The target is the NIF system FeS cluster assembly NifU N-terminal domain-containing protein from Legionella, and the binder is a nanobody.

Target sequence: MIYNELVERCFFKPCHAGILDCSEPYTVHARAGYPGRSGHFDLYLQSDSGLIKKARFKAFGNPYLIAGLELLCEQVENSSLDGHPHFEHRELARRLDLPKNQQQLVFLIETGYLSAINHMKEKLGV

Starting nanobody, the first parent: QVQLQESGGGLVQPGGSLRLSCAASGTISEDSAMGWYRQAPGKERELVASIRNFGELYYAESVEGRFTISRDNVKNTLYLQMNSLKPEDTAMYYCRDYDRGSWGQGTQVTVSS

Backbone model:
Amino acid sequence: MIYNELVERCFFKPCHAGILDCSEPYTVHARAGYPGRSGHFDLYLQSDSGLIKKARFKAFGNPYLIAGLELLCEQVENSSLDGHPHFEHRELARRLDLPKNQQQLVFLIETGYLSAINHMKEKLGV
Amino acid sequence: QVQLQESGGGLVQPGGSLRLSCAASGTISEDSAMGWYRQAPGKERELVASIRNFGELYYAESVEGRFTISRDNVKNTLYLQMNSLKPEDTAMYYCRDYDRGSWGQGTQVTVSS
Repeated sequence: MIYNELVERCFFKPCHAGILDCSEPYTVHARAGYPGRSGHFDLYLQSDSGLIKKARFKAFGNPYLIAGLELLCEQVENSSLDGHPHFEHRELARRLDLPKNQQQLVFLIETGYLSAINHMKEKLGV
Repeated sequence: QVQLQESGGGLVQPGGSLRLSCAASGTISEDSAMGWYRQAPGKERELVASIRNFGELYYAESVEGRFTISRDNVKNTLYLQMNSLKPEDTAMYYCRDYDRGSWGQGTQVTVSS
């Protein structure tokens, strides 16, 4: 299967792959998915002064999952926490050019995203 | 443009092993994103295995546990060790250097009784 240029860039050269130290202030973690199925991942967010300053992920899955998480992290990094949750699953599926049998990946990504945003808002009392 | 040359293909029985090599004409760094693709007759080319930036590995589900990708930055060579080969692995195998946009010409692997 040949992936589009966006998926290939995000898959081969992700800028947001990694983890954050959750002992640092305003740093949260969420996990989504199951090992041995459509994939699983960890998502980390760190905020400062109402902004999401860092977003990182560690994923075990196909190129679509990894690219989707890279794009998510690109979008949320340096954005205002007040603007979340906001998740355009149809737009993400379109950008990745997801085949029919991969459409579930955007919902998996959304699950982790919503969990991480909720953890952040609870930590901040908002 | 970097030139990539695959070798090591051939005819092998089911359950057998082959090691593919992909020699690059230029230097491969730790940051180089490279991979192996394959194309069976009448099918689309598919990603089989890759080494991404930071050295992270990827394997397609169909080859997980049977194939191992590696590289030797001194020899500027990417490898694919293929074990427990199945007839479904029969394909032309291509090396790709993502950073340079380069493809090799391919090496044929045929798994047949």

Every structure described here, and every stated effect on binding, comes from a structure prediction model and not from a laboratory test. Residues are numbered sequentially along each chain as shown.

## N53S, Y98V and D99Y

This variant carries one edit in CDR2, N53S, and two in CDR3, Y98V and D99Y. By the model it is far less likely to bind than the parent, which is kept. In the parent, the backbone of N53 hydrogen-bonds with the backbone of target F12, while its side chain touches K13 and hydrogen-bonds to the backbone of P14. Y98 lies against target E8, R9, F12 and K13 and hydrogen-bonds to the backbone of R9, and D99 forms a salt bridge with K13. The variant has no reliable predicted pose, so its own contacts cannot be read. Valine has no polar group to replace tyrosine's hydrogen bond, and tyrosine has no charge to pair with K13, which probably contributes, though the three edits cannot be separated.

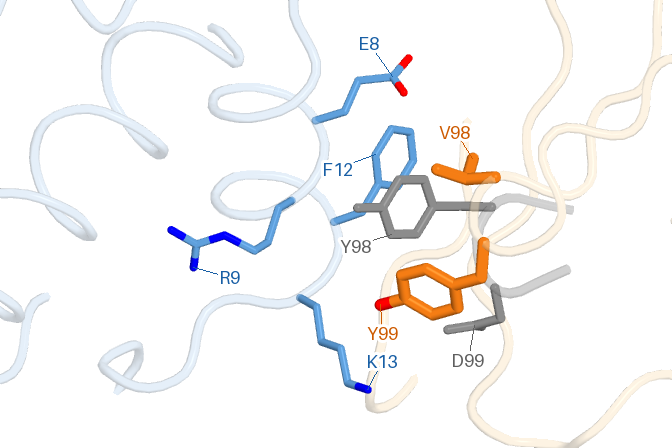
Y98V and D99Y beside target residues E8, R9, F12 and K13, with the old side chains in gray, the new ones in orange and the target in blue. Only one of the repeated predictions is pictured each time, with dashes for its possible hydrogen bonds; the description keeps to bonds found in a majority of the models.

## R52S and Y98S

Here R52S in CDR2 is paired with Y98S in CDR3. Predicted binding is much weaker, and the parent stays. R52 rests on target F11 and F12 in the parent, and Y98 covers E8, R9, F12 and K13 while holding the backbone of R9. The model finds no dependable placement for the variant. Serine is much smaller than either residue it replaces, so lost contact surface is a likely reason, but the pair does not show which position matters more.

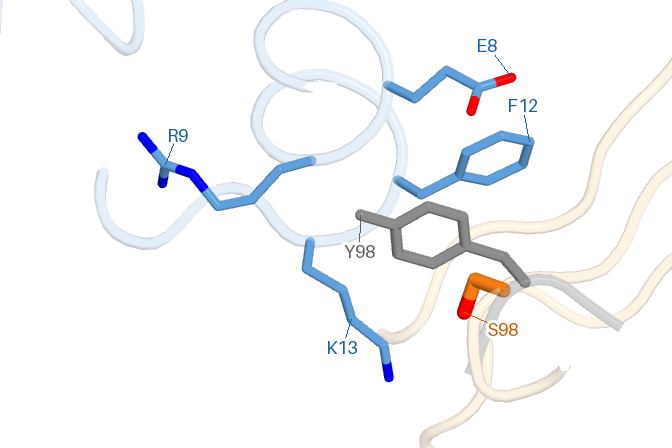
Y98S, with the variant laid onto the parent's pose, near target residues E8, R9, F12 and K13.

## Y58N

The single edit Y58N, late in CDR2, makes the variant less likely to bind, by the model. The parent is retained. Y58 touches target F11, N62 and P63, whereas N58 reaches only F11. A hydrogen bond from the backbone of binder D31 to target K13 also disappears. Asparagine is smaller than tyrosine and has no aromatic ring, which probably explains the reduced contact with this partly greasy patch. Why the change is felt as far away as D31 is not clear from the contacts.

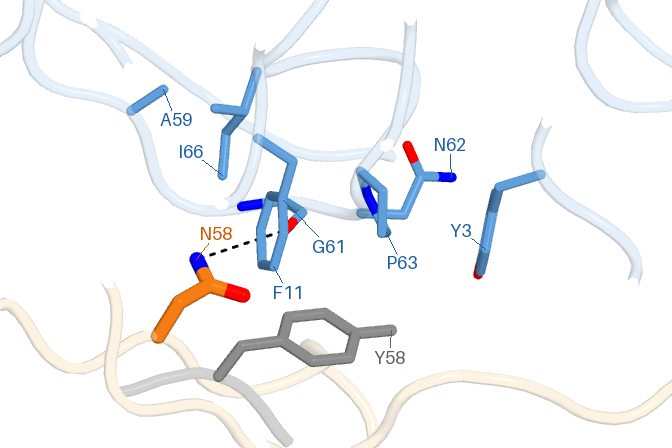
Y58N near target residues Y3, F11, A59, G61, N62, P63 and I66.

## F54W

F54W exchanges one large aromatic side chain for a larger one in CDR2. The variant is predicted to bind less well than the parent, which remains in place. Neither F54 nor W54 makes a steady contact with the target, so the contacts do not explain the drop. They show only that the extra aromatic surface finds no partner here.

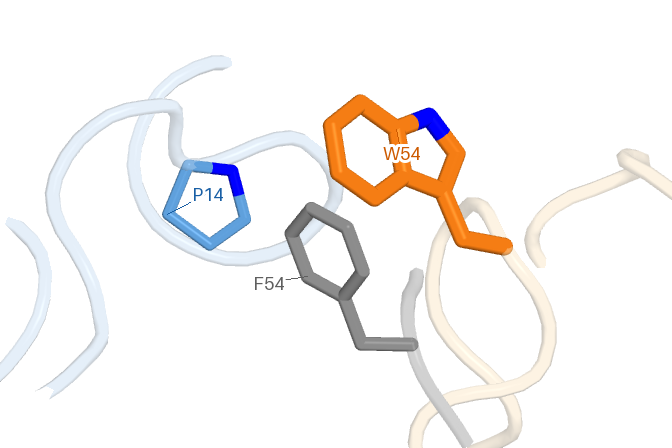
F54W near target residue P14.

## D31E, S32G and S50F

Two edits in CDR1, D31E and S32G, join S50F in CDR2. This variant is far less likely to bind, by the model, and the parent is not replaced. In the parent, the backbone of D31 hydrogen-bonds to target K13, S32 makes only slight contact with K13, and the small S50 sits against F12. No trustworthy pose is predicted for the variant. Phenylalanine is far bulkier than serine and may not fit so close to F12, but the CDR1 edits could also be responsible.

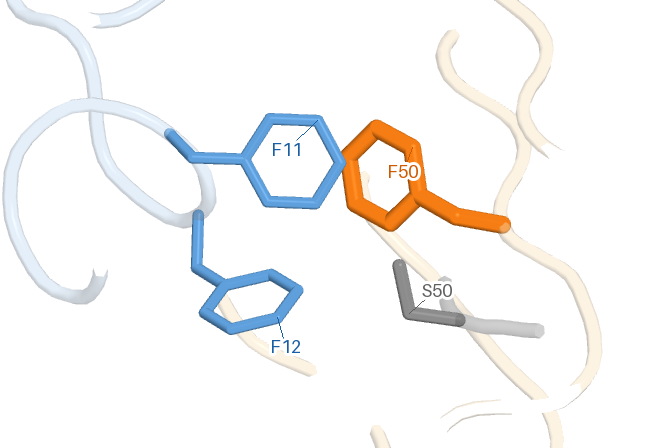
S50F near target residues F11 and F12.

## D31N and S50R

D31N in CDR1 is combined with S50R in CDR2. Predicted binding is again much weaker, leaving the parent unchanged. The positions do the same work as before: the backbone of D31 bonds to target K13, and S50 lies on F12. The variant's pose is too uncertain to interpret. A long, charged arginine is probably a poor substitute for a small serine beside an aromatic residue, although D31N may share the blame.

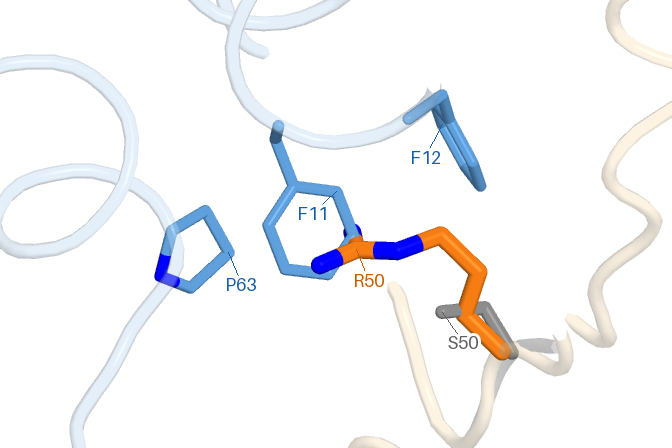
S50R, with the variant laid onto the parent's pose, near target residues F11, F12 and P63.

## S50T

With S50T alone, a modest change in CDR2, predicted binding is about the same as the parent's, and the parent is kept. S50 touches only target F12, while T50 touches both F11 and F12. Against that gain, the backbone hydrogen bond between binder N53 and target F12 is lost. Threonine's additional methyl group plausibly supplies the contact with F11, and the gain and the loss may roughly cancel.

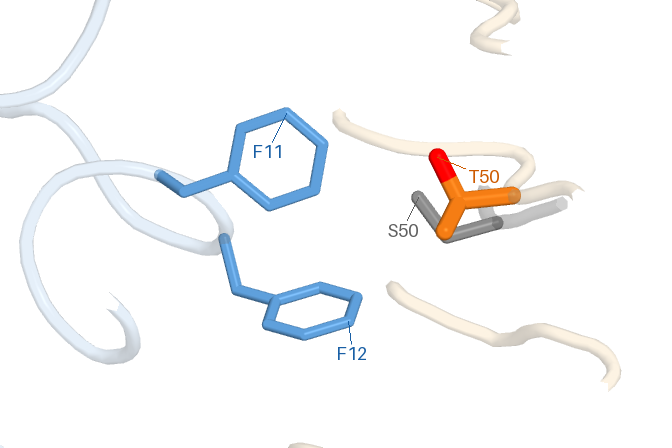
S50T near target residues F11 and F12.

## A33K

A33K puts a long, positively charged side chain into CDR1. The result is a variant far less likely to bind, by the model, so the parent holds. A33 is small and lies against target F12 and K13. With K33 the model reaches no confident arrangement. Since this is the only edit, the loss belongs to it, and the likely reason is that a second lysine is both bulky and of like charge to K13.

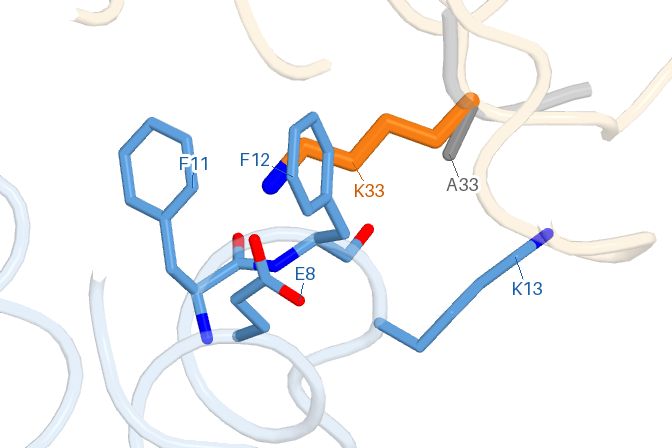
A33K, with the variant laid onto the parent's pose, near target residues E8, F11, F12 and K13.

## A33D, R52M and Y98D

One edit falls in each CDR: A33D, R52M and Y98D. Much weaker binding is predicted, and the parent stays. The parent's A33 touches target F12 and K13, R52 lies over F11 and F12, and Y98 spans E8, R9, F12 and K13. The variant cannot be placed reliably. Aspartate at 98 would bring negative charge towards E8 and give up an aromatic ring, a plausible cause, yet the other two edits may matter as well.

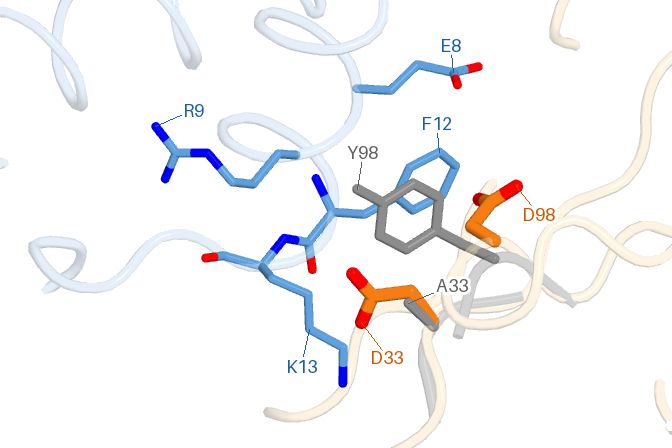
A33D and Y98D, with the variant laid onto the parent's pose, near target residues E8, R9, F12 and K13.

## R52N

R52N shortens a CDR2 side chain and removes its charge. This variant is more likely to bind, by the model, and becomes the new parent. R52 lies on target F11 and F12; N52 keeps F12, gives up F11 and gains P14. Nearby, binder F54, previously without a steady contact, now touches P14 and A17. The smaller, neutral asparagine probably lets this part of CDR2 settle closer to the P14 loop.

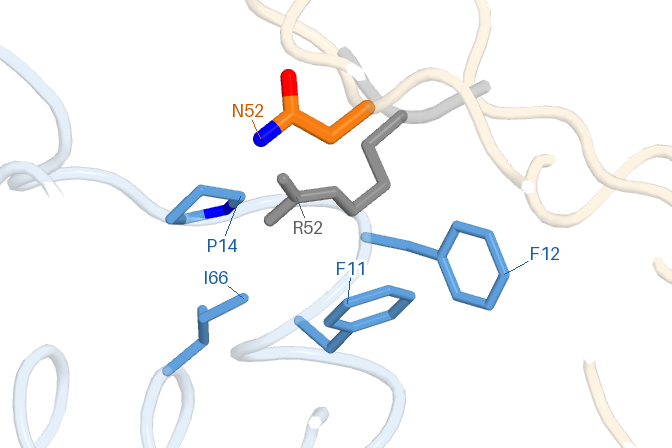
R52N near target residues F11, F12, P14 and I66.

## N52Y, N53W and F54W

Three neighbouring CDR2 residues become large aromatics: N52Y, N53W and F54W. The variant is far less likely to bind, by the model, and the parent carrying N52 continues. There, N52 touches target F12 and P14, and F54 touches P14 and A17. N53 bonds to F12 through its backbone and to the backbone of P14 through its side chain, and also lies against K13. No firm pose emerges for the variant. Three bulky rings in a row are probably too much for this close-fitting stretch, though no single one can be blamed.

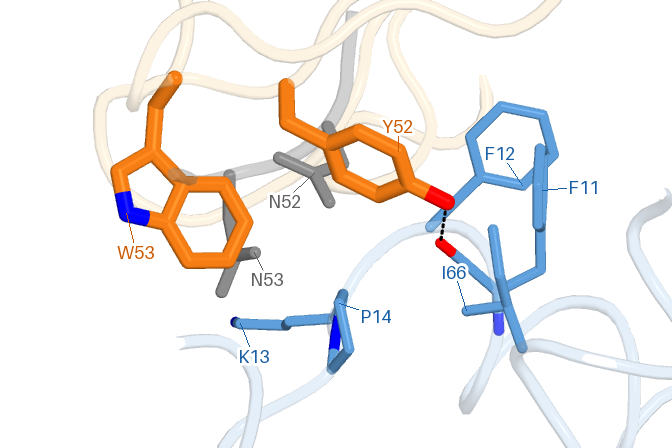
N52Y and N53W near target residues F11, F12, K13, P14 and I66.

## N53H, Y58N and Y98K

N53H and Y58N in CDR2 are tried with Y98K in CDR3. Predicted binding is much weaker, and the parent is kept. In that parent N53 has its bonds to target F12 and P14, Y58 touches F11 and P63, and Y98 contacts E8, F12 and K13 while bonding to the backbone of R9. The variant yields no reliable pose. Lysine at 98 could attract E8 but would repel K13 and lacks tyrosine's ring, which may contribute to the combined loss.

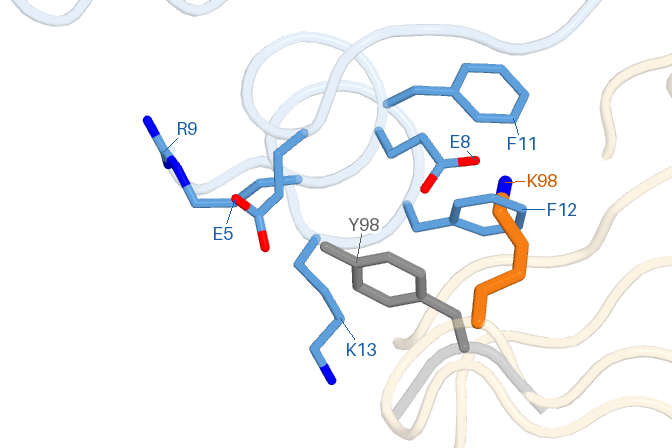
Y98K, with the variant laid onto the parent's pose, near target residues E5, E8, R9, F11, F12 and K13.

## A33P and F54N

A33P in CDR1 is joined by F54N in CDR2. Predicted binding is stronger, and this variant becomes the parent. P33 touches target F12 and K13, where A33 touched only F12. N54, however, keeps only a slight contact with P14 and none with A17. Also lost are N52's contact with P14 and the hydrogen bond from N53's side chain to the backbone of P14. The extra nonpolar surface of proline may help, but the contacts lost outnumber those gained and do not fully explain the improvement. Nor can it be assigned to either edit.

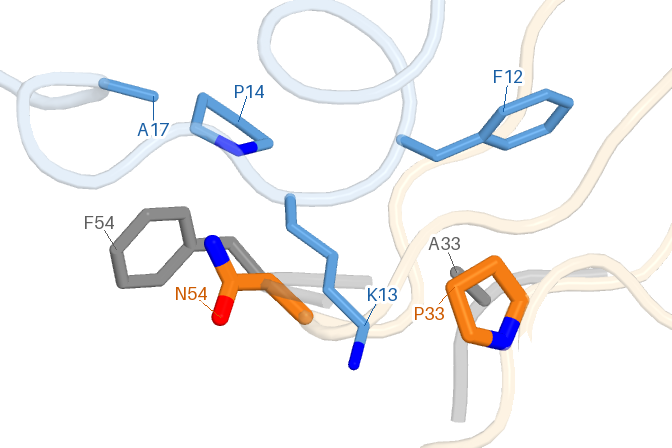
A33P and F54N near target residues F12, K13, P14 and A17.

## N53S, Y58N and R100T

This variant combines N53S and Y58N in CDR2 with R100T in CDR3. It is more likely to bind, by the model, and is the next parent. S53 keeps the backbone bond with target F12 and the contact with K13, and its side chain adds a hydrogen bond to F12's backbone. N58 holds F11, loses P63 and hydrogen-bonds to the backbone of G61. Position 100 has no steady contact before or after. Elsewhere, S50 gains F11, N52 regains P14 and N54 bonds to the backbone of P14, while Y98 loses its bond to R9. Small polar side chains probably suit the exposed backbone here, although the three edits share the credit. Y58N alone weakened predicted binding in the starting nanobody, so its effect may depend on its surroundings.

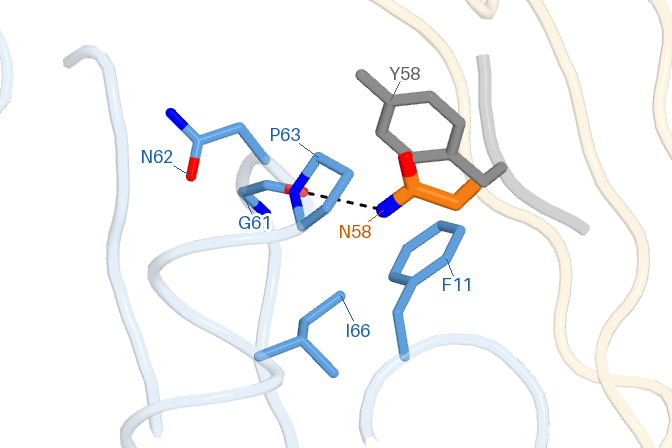
Y58N near target residues F11, G61, N62, P63 and I66.

## S53A, E56V and Y98E

S53A and E56V in CDR2 accompany Y98E in CDR3. The variant is far less likely to bind, by the model, and the parent stands. A53 retains the backbone bond with target F12 and the contact with K13 but loses the side-chain bond. V56 drops E56's slight contacts with P14 and A17. E98 still touches F12 but loses K13 and sits close to E8. S50 also loses F11, while binder Y37 gains I2. Repulsion between the two glutamates is a likely part of the loss, which the three edits share.

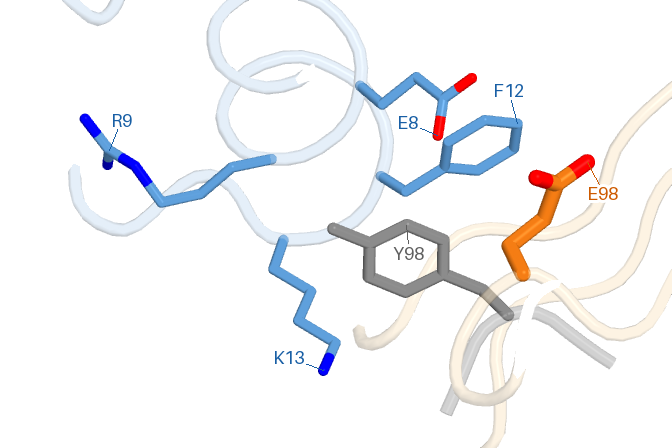
Y98E near target residues E8, R9, F12 and K13.

## S53T, E56Q and N58R

All three edits, S53T, E56Q and N58R, lie in CDR2. Much weaker binding is predicted, and the parent is unchanged. T53 loses both hydrogen bonds with target F12 and the contact with K13, keeping only a faint touch on F12. Q56 loses the slight contacts with P14 and A17. R58 still lies on F11 but no longer bonds to the backbone of G61. The larger side chains probably fit this tight stretch less well, but their separate effects are unknown.

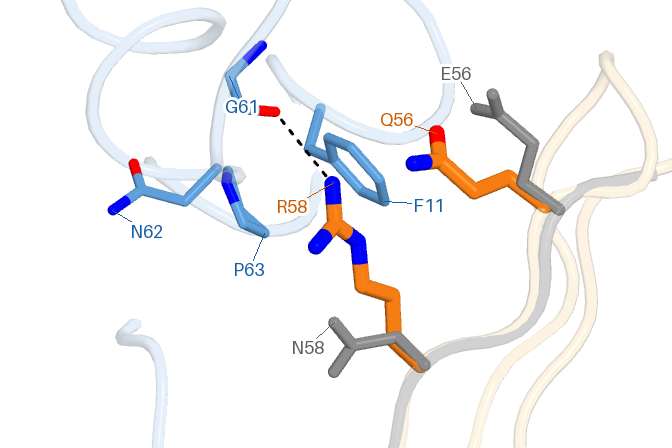
E56Q and N58R, with the parent binder laid onto the variant's pose, near target residues F11, G61, N62 and P63.

## The final design

The best design is therefore the parent that entered the last comparison. It differs from the starting nanobody by A33P, R52N, N53S, F54N, Y58N and R100T, and by the model it is far more likely to bind.

Final nanobody: QVQLQESGGGLVQPGGSLRLSCAASGTISEDSPMGWYRQAPGKERELVASINSNGELNYAESVEGRFTISRDNVKNTLYLQMNSLKPEDTAMYYCRDYDTGSWGQGTQVTVSS

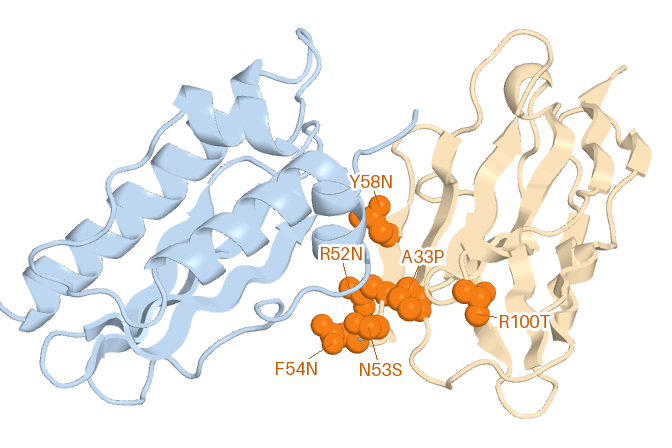
The whole final complex, with the target in pale blue, the binder in pale orange and the side chains that differ from the start as orange spheres.

## What this target wants from a binder

The predictions favor a CDR2 of small, neutral, mostly polar side chains against target F11, F12 and the K13–P14 loop. Asparagine at 52 is the clearest case, since R52N improved the prediction alone. At 53, serine serves well in the final design, through both its backbone and its side chain. Serine at 50 is matched by threonine, while phenylalanine and arginine appear only in failing combinations. Asparagine at 54 and 58 belongs to improved combinations, but neither is proven alone, and Y58N was unfavorable in the starting context.

In CDR1, position 33 favors a compact, uncharged residue: lysine fails alone, and proline appears in an improved pair. In CDR3, the predictions favor keeping Y98, an aromatic side chain with a polar group that touches E8, F12 and K13. Valine, serine, aspartate, lysine and glutamate all accompany large losses there, though never as single edits. R96 and D99 pair with E8 and K13 through opposite charges. R96 was never varied, and D99Y was tested only in company, so keeping both is a sensible inference and not an isolated result.

What the predictions advise against is bulk crowded into CDR2, positive charge at 33, and negative charge at 98 beside E8.